# Mutating a minibinder against a DUF3038 protein

The target was a DUF3038 domain-containing protein from Cyanobacteriota.

Target sequence: MLSEQDLQELESTLLPALERHHLRLLAHSLRCLQQAAQGSTAMPAQEGLMTWAQQQPNLAVDPTFIPVLVEQLAKAAVQLEAIGVDAGKAPLALEISDLVRWGQQQADQRIGDTLKPPEH

Starting binder sequence: FRRRLMKKFKRLRQVMEELDSDEDIEELIEILEEILEEARENLSDERYEPFEEYVEIIIEEVKEIRERGEEDKEKVKRMISFVIFYYIFFILQ

The predicted pose of the binder on its target:
Amino acid sequence: MLSEQDLQELESTLLPALERHHLRLLAHSLRCLQQAAQGSTAMPAQEGLMTWAQQQPNLAVDPTFIPVLVEQLAKAAVQLEAIGVDAGKAPLALEISDLVRWGQQQADQRIGDTLKPPEH
Amino acid sequence: FRRRLMKKFKRLRQVMEELDSDEDIEELIEILEEILEEARENLSDERYEPFEEYVEIIIEEVKEIRERGEEDKEKVKRMISFVIFYYIFFILQ
């Protein structure tokens, strides 16, 4: 999962608080997806995410949270694919520093951009 | 402590999934405030402060959605799902 260094890098950004917290959640989603992919660079399918989630000890406490987690991870995967295109990397090869740079770029877009429709 | 906090998160998820009315949105806000109270009593300051910061932001966003009068139930559900995700990965460990 996220290391202490990863968390420190995320927390040291100059992002507004909401964006910083969402970036932290995206970073954690990346780690979950990498683990579910079991070393592959291929993004796990929803069935693989479901299987992975069912094996997590912290979710065994209440498996009714599993659908919420799987849906969030699937949405994060779509976003990570888009970030990977921008960074020139496979989405599961992204690093925390790539996410931090992307997040800062989004916050700086006040110069040349407006609100965009959600992708999904 | 863990059992009481978990029960509040179970209720949060249930209300989120059945979200229909402004009264449901009010209930979500009430549950989030109860979660903060329970977490404040039982988490270290180091763990509580970032959780409180995030949840207070979510409460404000949910209130803005309601006040704008837009039917944006999916945005509310996404915001609540983020809080549940935070709980699963940063608190339950």
């Amino acid at each position: 999962m996220l290391s202490e260094q990863d968390l420190q890098e995320l927390e040291s950004t100059l992002l507004p608080a909401l964006e910083r917290h969402h970036l932290r959640l995206l970073a954690h989603s990346l780690r979950c997806l990498q683990q579910a992919a079991q070393g592959s660079t291929a993004m796990p399918a929803q069935e693989g995410l479901m299987t992975w989630a069912q094996q997590q000890p912290n979710l065994a406490v209440d498996p009714t949270f599993i659908p919420v987690l799987v849906e969030q991870l699937a949405k994060a995967a779509v976003q990570l694919e888009a970030i990977g295109v921008d960074a020139g990397k496979a989405p599961l090869a992204l690093e925390i520093s790539d996410l931090v740079r992307w997040g800062q770029q989004q916050a700086d877009q006040r110069i040349g951009d407006t609100l965009k429709p959600p992708e999904h | 402590f863990r059992r009481r906090l978990m029960k509040k998160f179970k209720r949060l998820r249930q209300v989120m999934e059945e979200l229909d009315s402004d009264e449901d949105i009010e209930e979500l806000i009430e549950i989030l405030e109860e979660i903060l109270e329970e977490a404040r009593e039982n988490l270290s300051d180091e763990r509580y402060e970032p959780f409180e910061e995030y949840v207070e932001i979510i409460i404000e966003e949910v209130k803005e959605i309601r006040e704008r009068g837009e039917e944006d139930k999916e945005k509310v559900k996404r915001m609540i799902s983020f809080v549940i995700f935070y709980y699963i990965f940063f608190i339950l460990q």

All structures and binding outcomes described here were computed predictions, and none was measured.

## Helix 1 and the edge of helix 4

The first candidate carried R13V in helix 1, a mutation predicted to be beneficial for binding. The arginine had hydrogen-bonded to target T64 and rested against T64, F65 and V68. Valine gave up the hydrogen bond but kept the packing, suggesting that a compact nonpolar side chain was enough for this largely hydrophobic patch. R13V was carried forward.

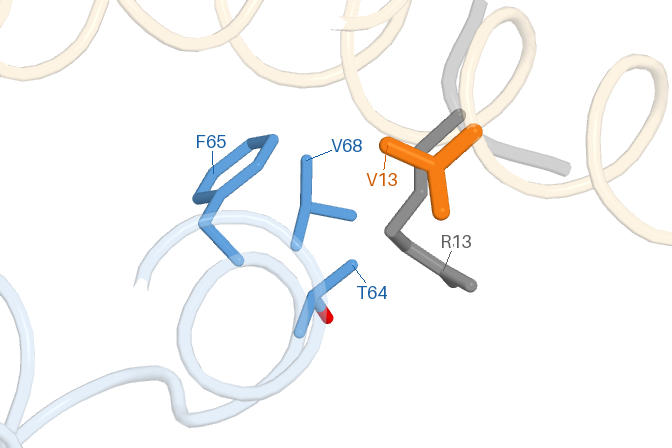
R13V beside target T64, F65 and V68, with the old side chain in gray, the new one in orange and target residues in blue. Throughout, dashed lines are the polar contacts of just the one model drawn; a bond that most other predictions lack is treated as absent in the text.

R78E, in helix 4, left the modelled binder about as sticky toward the target as the best design so far. It removed a positive charge from near target K75, but the glutamate found no lasting partner. The repulsion had perhaps cost little, and R78 stayed.

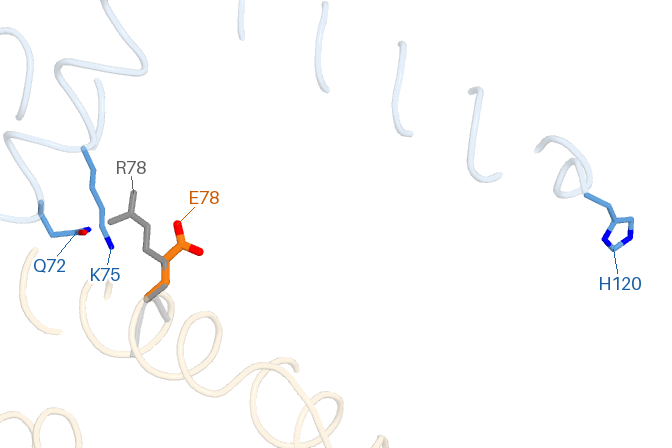
R78E with target Q72, K75 and H120.

A candidate combining M6L and V13I in helix 1 was expected to keep roughly the same affinity. Leucine lay against target F65 as methionine had, while isoleucine lost the valine's contacts with target T64, F65 and V68. The binder shifted and made contacts elsewhere, which may have compensated. Neither mutation was kept.

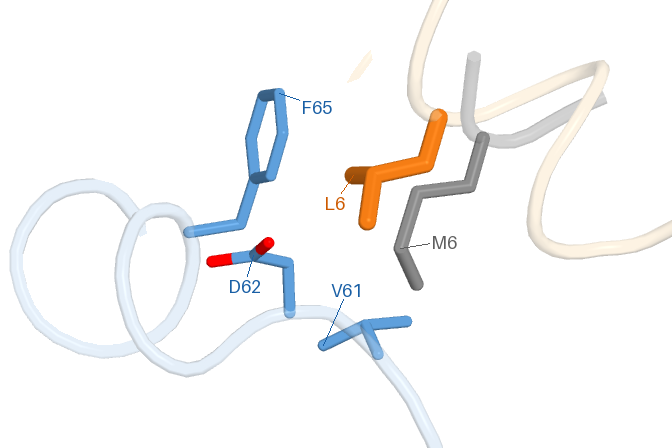
M6L near target V61, D62 and F65, with the old binder laid onto the new pose.

## Position 53 in helix 3

With E53F in place, the binder was predicted to bind worse. The glutamate had formed a salt bridge with target R20 and a hydrogen bond to target H21. Phenylalanine touched target A17 and H21 but could supply neither polar interaction, and the binder's neighbouring Y54 lost its hydrogen bond to target H22.

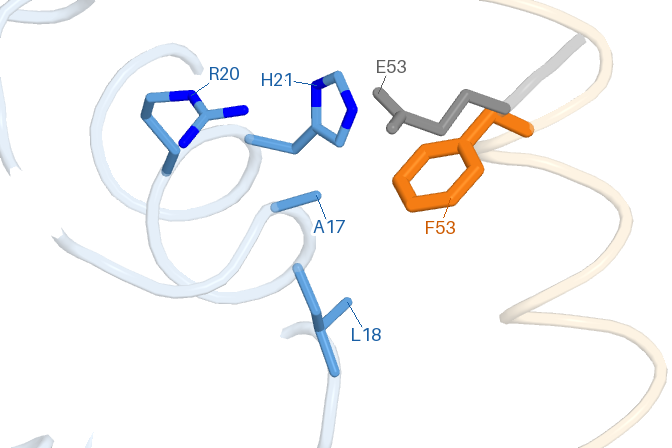
E53F with target A17, L18, R20 and H21.

E53Y was computed to be detrimental to binding. Tyrosine also lay against target A17 and H21, its hydroxyl replaced neither of the glutamate's bonds, and binder Y54 again let go of target H22. The two aromatic candidates suggested that this site preferred a carboxylate to extra ring surface, and E53 remained.

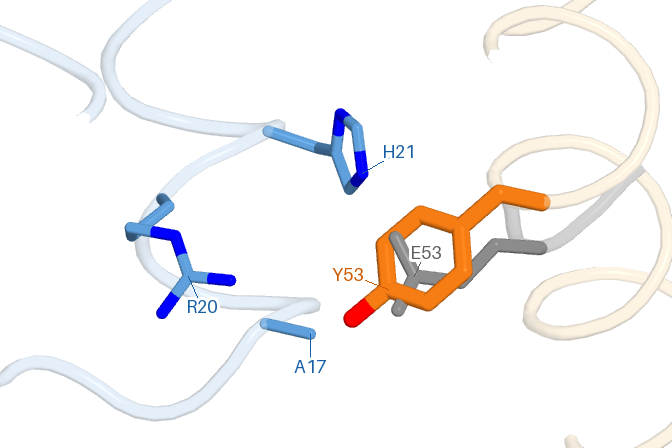
E53Y with target A17, R20 and H21.

## The end of helix 4

I91L made the modelled binder far stickier toward the target. Isoleucine had made no consistent contact, whereas leucine settled against target L59 and F65 and formed a backbone hydrogen bond with target N58. Binder I88 also gained packing against target V68 and L69. Leucine branches farther from the backbone than isoleucine, which may have suited both the helix and this hydrophobic surface. I91L joined R13V in the best design so far.

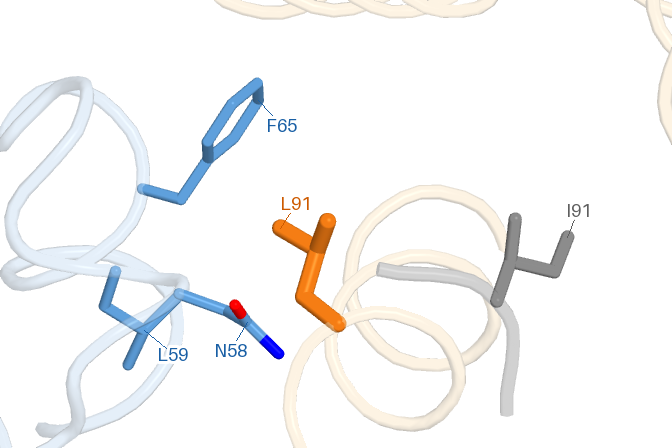
I91L with target N58, L59 and F65, the old binder superimposed on the new pose.

## The contact faces of helices 3 and 1

The Y54F candidate was predicted to suffer a large loss of affinity. In helix 3, the tyrosine had nestled among target L18, H21, H22 and L25 and hydrogen-bonded to H22. Phenylalanine retained only the contacts with H21 and L25. Because the side chains differ by just a hydroxyl, that group probably held the ring in position. The mutation was dropped.

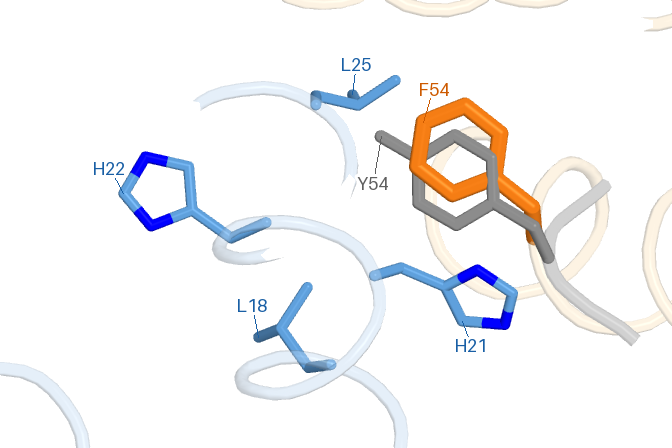
Y54F with target L18, H21, H22 and L25.

With P50L in helix 3, the binder was expected to bind far worse. Proline had only grazed target H21 and R24, and leucine made fuller contact with R24. Across the interface, however, binder V13 and Y87 both lost touch with target F65. The local gain may have come at the expense of the overall fit, and P50 was retained.

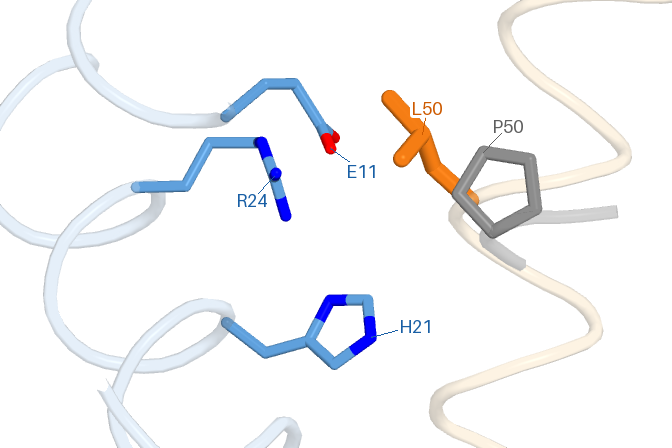
P50L with target E11, H21 and R24.

F9G, in helix 1, was computed to be strongly detrimental. The phenylalanine ring had leaned on target F65, which glycine could scarcely reach. The binder shifted, and its Y87 and I88 lost contacts around the same patch. Glycine may also have loosened the helix or left a cavity within the binder, and it was not kept.

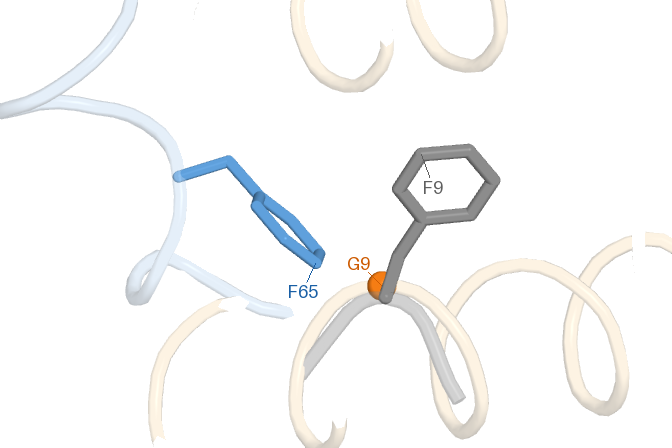
F9G with target F65.

Y54L, back in helix 3, rendered the modelled binder much less sticky. Leucine reached only target H21, giving up the tyrosine's packing against L18, H22 and L25 and its hydrogen bond to H22. As with phenylalanine, hydrophobicity alone seemed a poor substitute for a ring tipped with a hydroxyl. Y54 stayed.

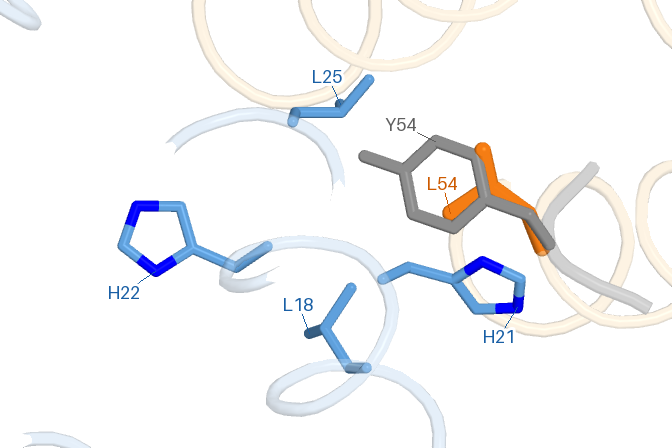
Y54L with target L18, H21, H22 and L25.

## Nonpolar packing in helices 3, 4 and 1

The candidate pairing I58M in helix 3 with F89L in helix 4 was predicted to keep about the affinity of the best design so far. Either side chain at position 58 merely brushed target L18. At position 89, leucine held on to target H28 but lost L25 and C32, while binder F85 gained contact with target S29. The separate effects could not be told apart, and the pair was set aside.

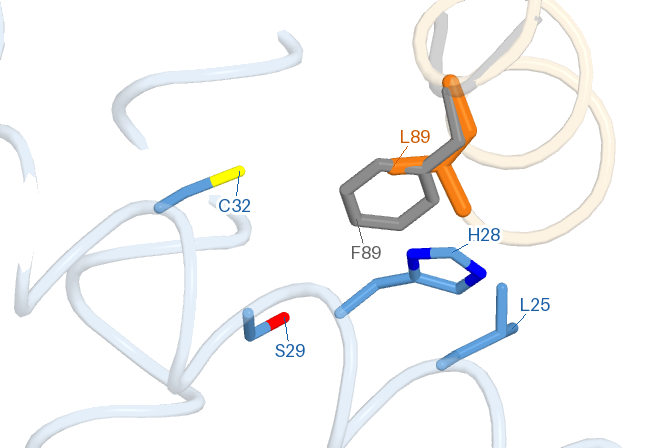
F89L with target L25, H28, S29 and C32.

With I57M in helix 3, computed binding was far worse. Methionine met the same target residues as isoleucine, A17 and L18, so the local contacts did not explain the result. Farther away, binder I88 lost target V68 and L69, possibly because the longer, more flexible side chain altered how the helices sat. I57 was retained.

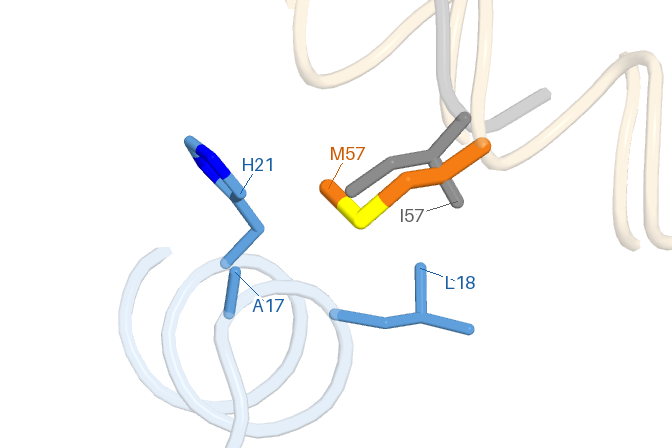
I57M with target A17, L18 and H21.

F85Y, in helix 4, was predicted to be detrimental to binding. Phenylalanine had occupied a mostly nonpolar site formed by target L25, L69, Q72 and L73. Tyrosine added a hydrogen bond to target S29 but lost contact with L73. The new bond probably did not repay the cost of taking a hydroxyl out of water and fitting it into this site.

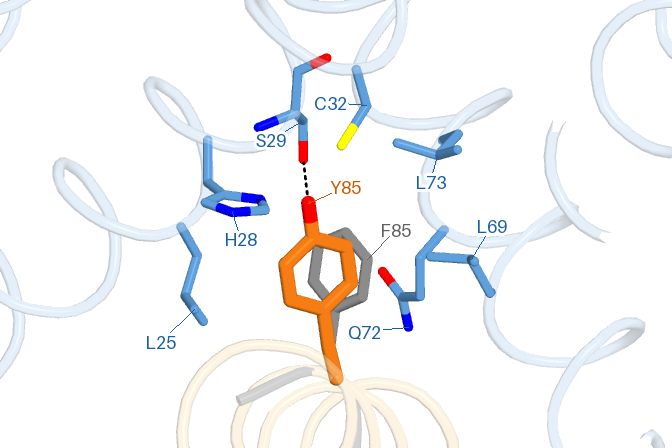
F85Y with target L25, S29, L69, Q72 and L73 among the surrounding residues.

F85R made the binder far less sticky in the predictions. No reliable bound arrangement emerged, so the arginine's contacts could not be described. A charge would presumably be even harder than a hydroxyl to accommodate among the target leucines that had surrounded the phenylalanine. F85 remained.

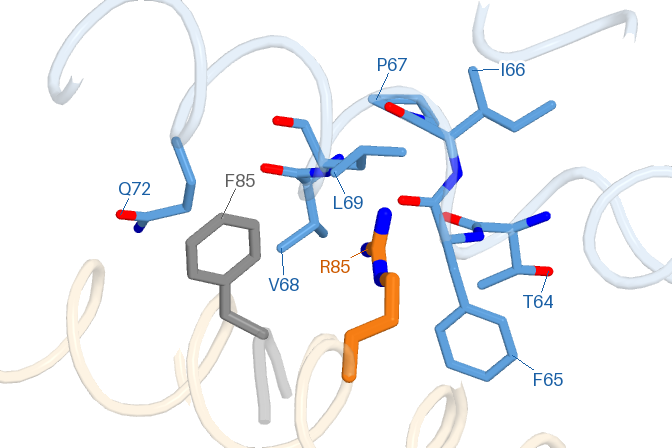
F85R laid onto the earlier design's pose, near target F65, V68, L69 and Q72.

The V13S candidate was expected to lose a great deal of affinity. In helix 1, valine had been resting on target T64 and F65, whereas serine made no persistent contact, and binder K10 lost packing against target D62 and F65. Serine was probably too small and polar for a patch that valine and the long arginine had both reached. Valine was kept.

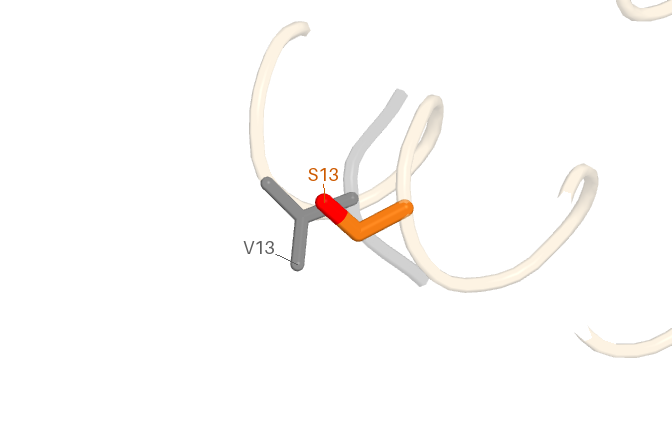
V13S with the old binder laid onto the new pose and no target residue close enough to be drawn.

## Along helix 4

With S81D and F89L together in helix 4, the binder was predicted to bind better. Serine had only skimmed target V68 and Q72, and aspartate had no regular partner. Leucine kept the phenylalanine's contacts with target L25 and H28 but not C32. Elsewhere, binder E53, M79 and F90 gained packing against target H21, L18 and R24, respectively, while binder F9 left target F65 and binder K10 lost its salt bridge to target D62.

This redistribution may have accounted for the gain. Neither mutation had been tried alone, so neither could take the credit, and both were carried forward.

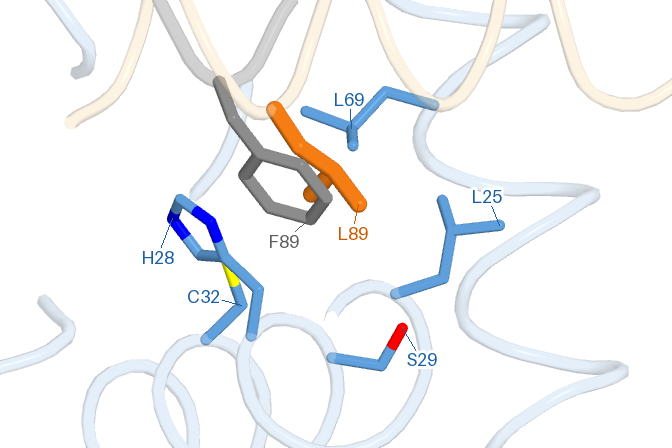
F89L with target L25, H28, S29, C32 and L69.

The combination of R78D and the reversion L89F was computed to be strongly detrimental. Neither arginine nor aspartate at position 78 engaged the target steadily. The restored phenylalanine kept target H28 and exchanged L25 for S29, C32, L69 and L73, but binder Y87 and L91 lost target F65, and binder L92 lost target L69. The ring may have displaced the end of helix 4, or binder D78 may have repelled the nearby D81. This candidate could not distinguish those explanations, and it was discarded.

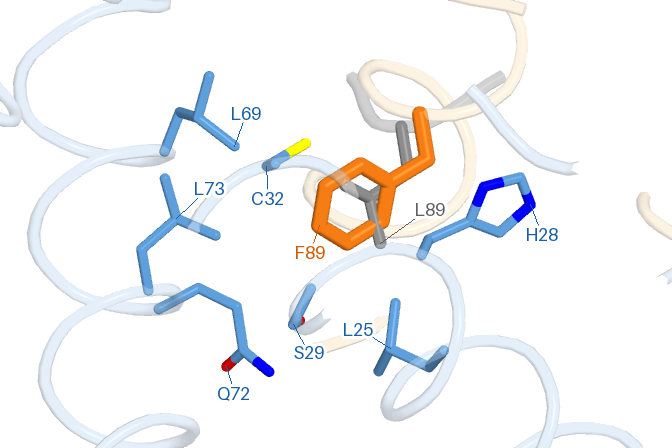
L89F with target L25, H28, S29, C32, L69, Q72 and L73.

## The interface as a whole

The best design overall carried R13V, S81D, F89L and I91L. It was predicted to bind far better than the starting design, and its interface was modelled with confidence.

Final binder sequence: FRRRLMKKFKRLVQVMEELDSDEDIEELIEILEEILEEARENLSDERYEPFEEYVEIIIEEVKEIRERGEEDKEKVKRMIDFVIFYYILFLLQ

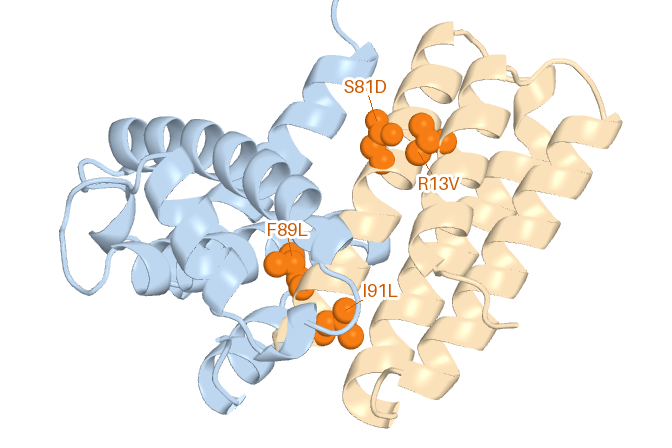
The whole final complex, with the target in pale blue, the binder in pale orange and side chains that differ from the start as orange spheres.

The predictions favored a binder whose helix 4 presented a broad hydrophobic face. Binder F85 sat among target L25, L69, Q72 and L73, where tyrosine fared worse and arginine far worse. Binder I84, Y87, I88 and L91 gathered around target F65, with leucine much preferred to isoleucine at position 91. Leucine at position 89 was favored in combination with aspartate at position 81.

On helix 3, the predictions favored specific polar chemistry: glutamate at position 53 for target R20 and H21, and tyrosine at position 54 beside target L18, H21 and H22, although its hydrogen bond to H22 was not seen in the final model. Proline at position 50 and isoleucine at position 57 were worth preserving. In helix 1, valine at position 13 did better than arginine or serine, and phenylalanine at position 9 did far better than glycine, even though neither remained a steady contact in the final complex.

The changes to avoid, by these predictions, were trading helix 3's polar bonds for nonpolar surface, placing polar or charged groups at position 85, and cutting helix 1's hydrophobic side chains down to glycine or serine. A new local contact did not ensure better predicted binding, particularly when packing was lost elsewhere on the target.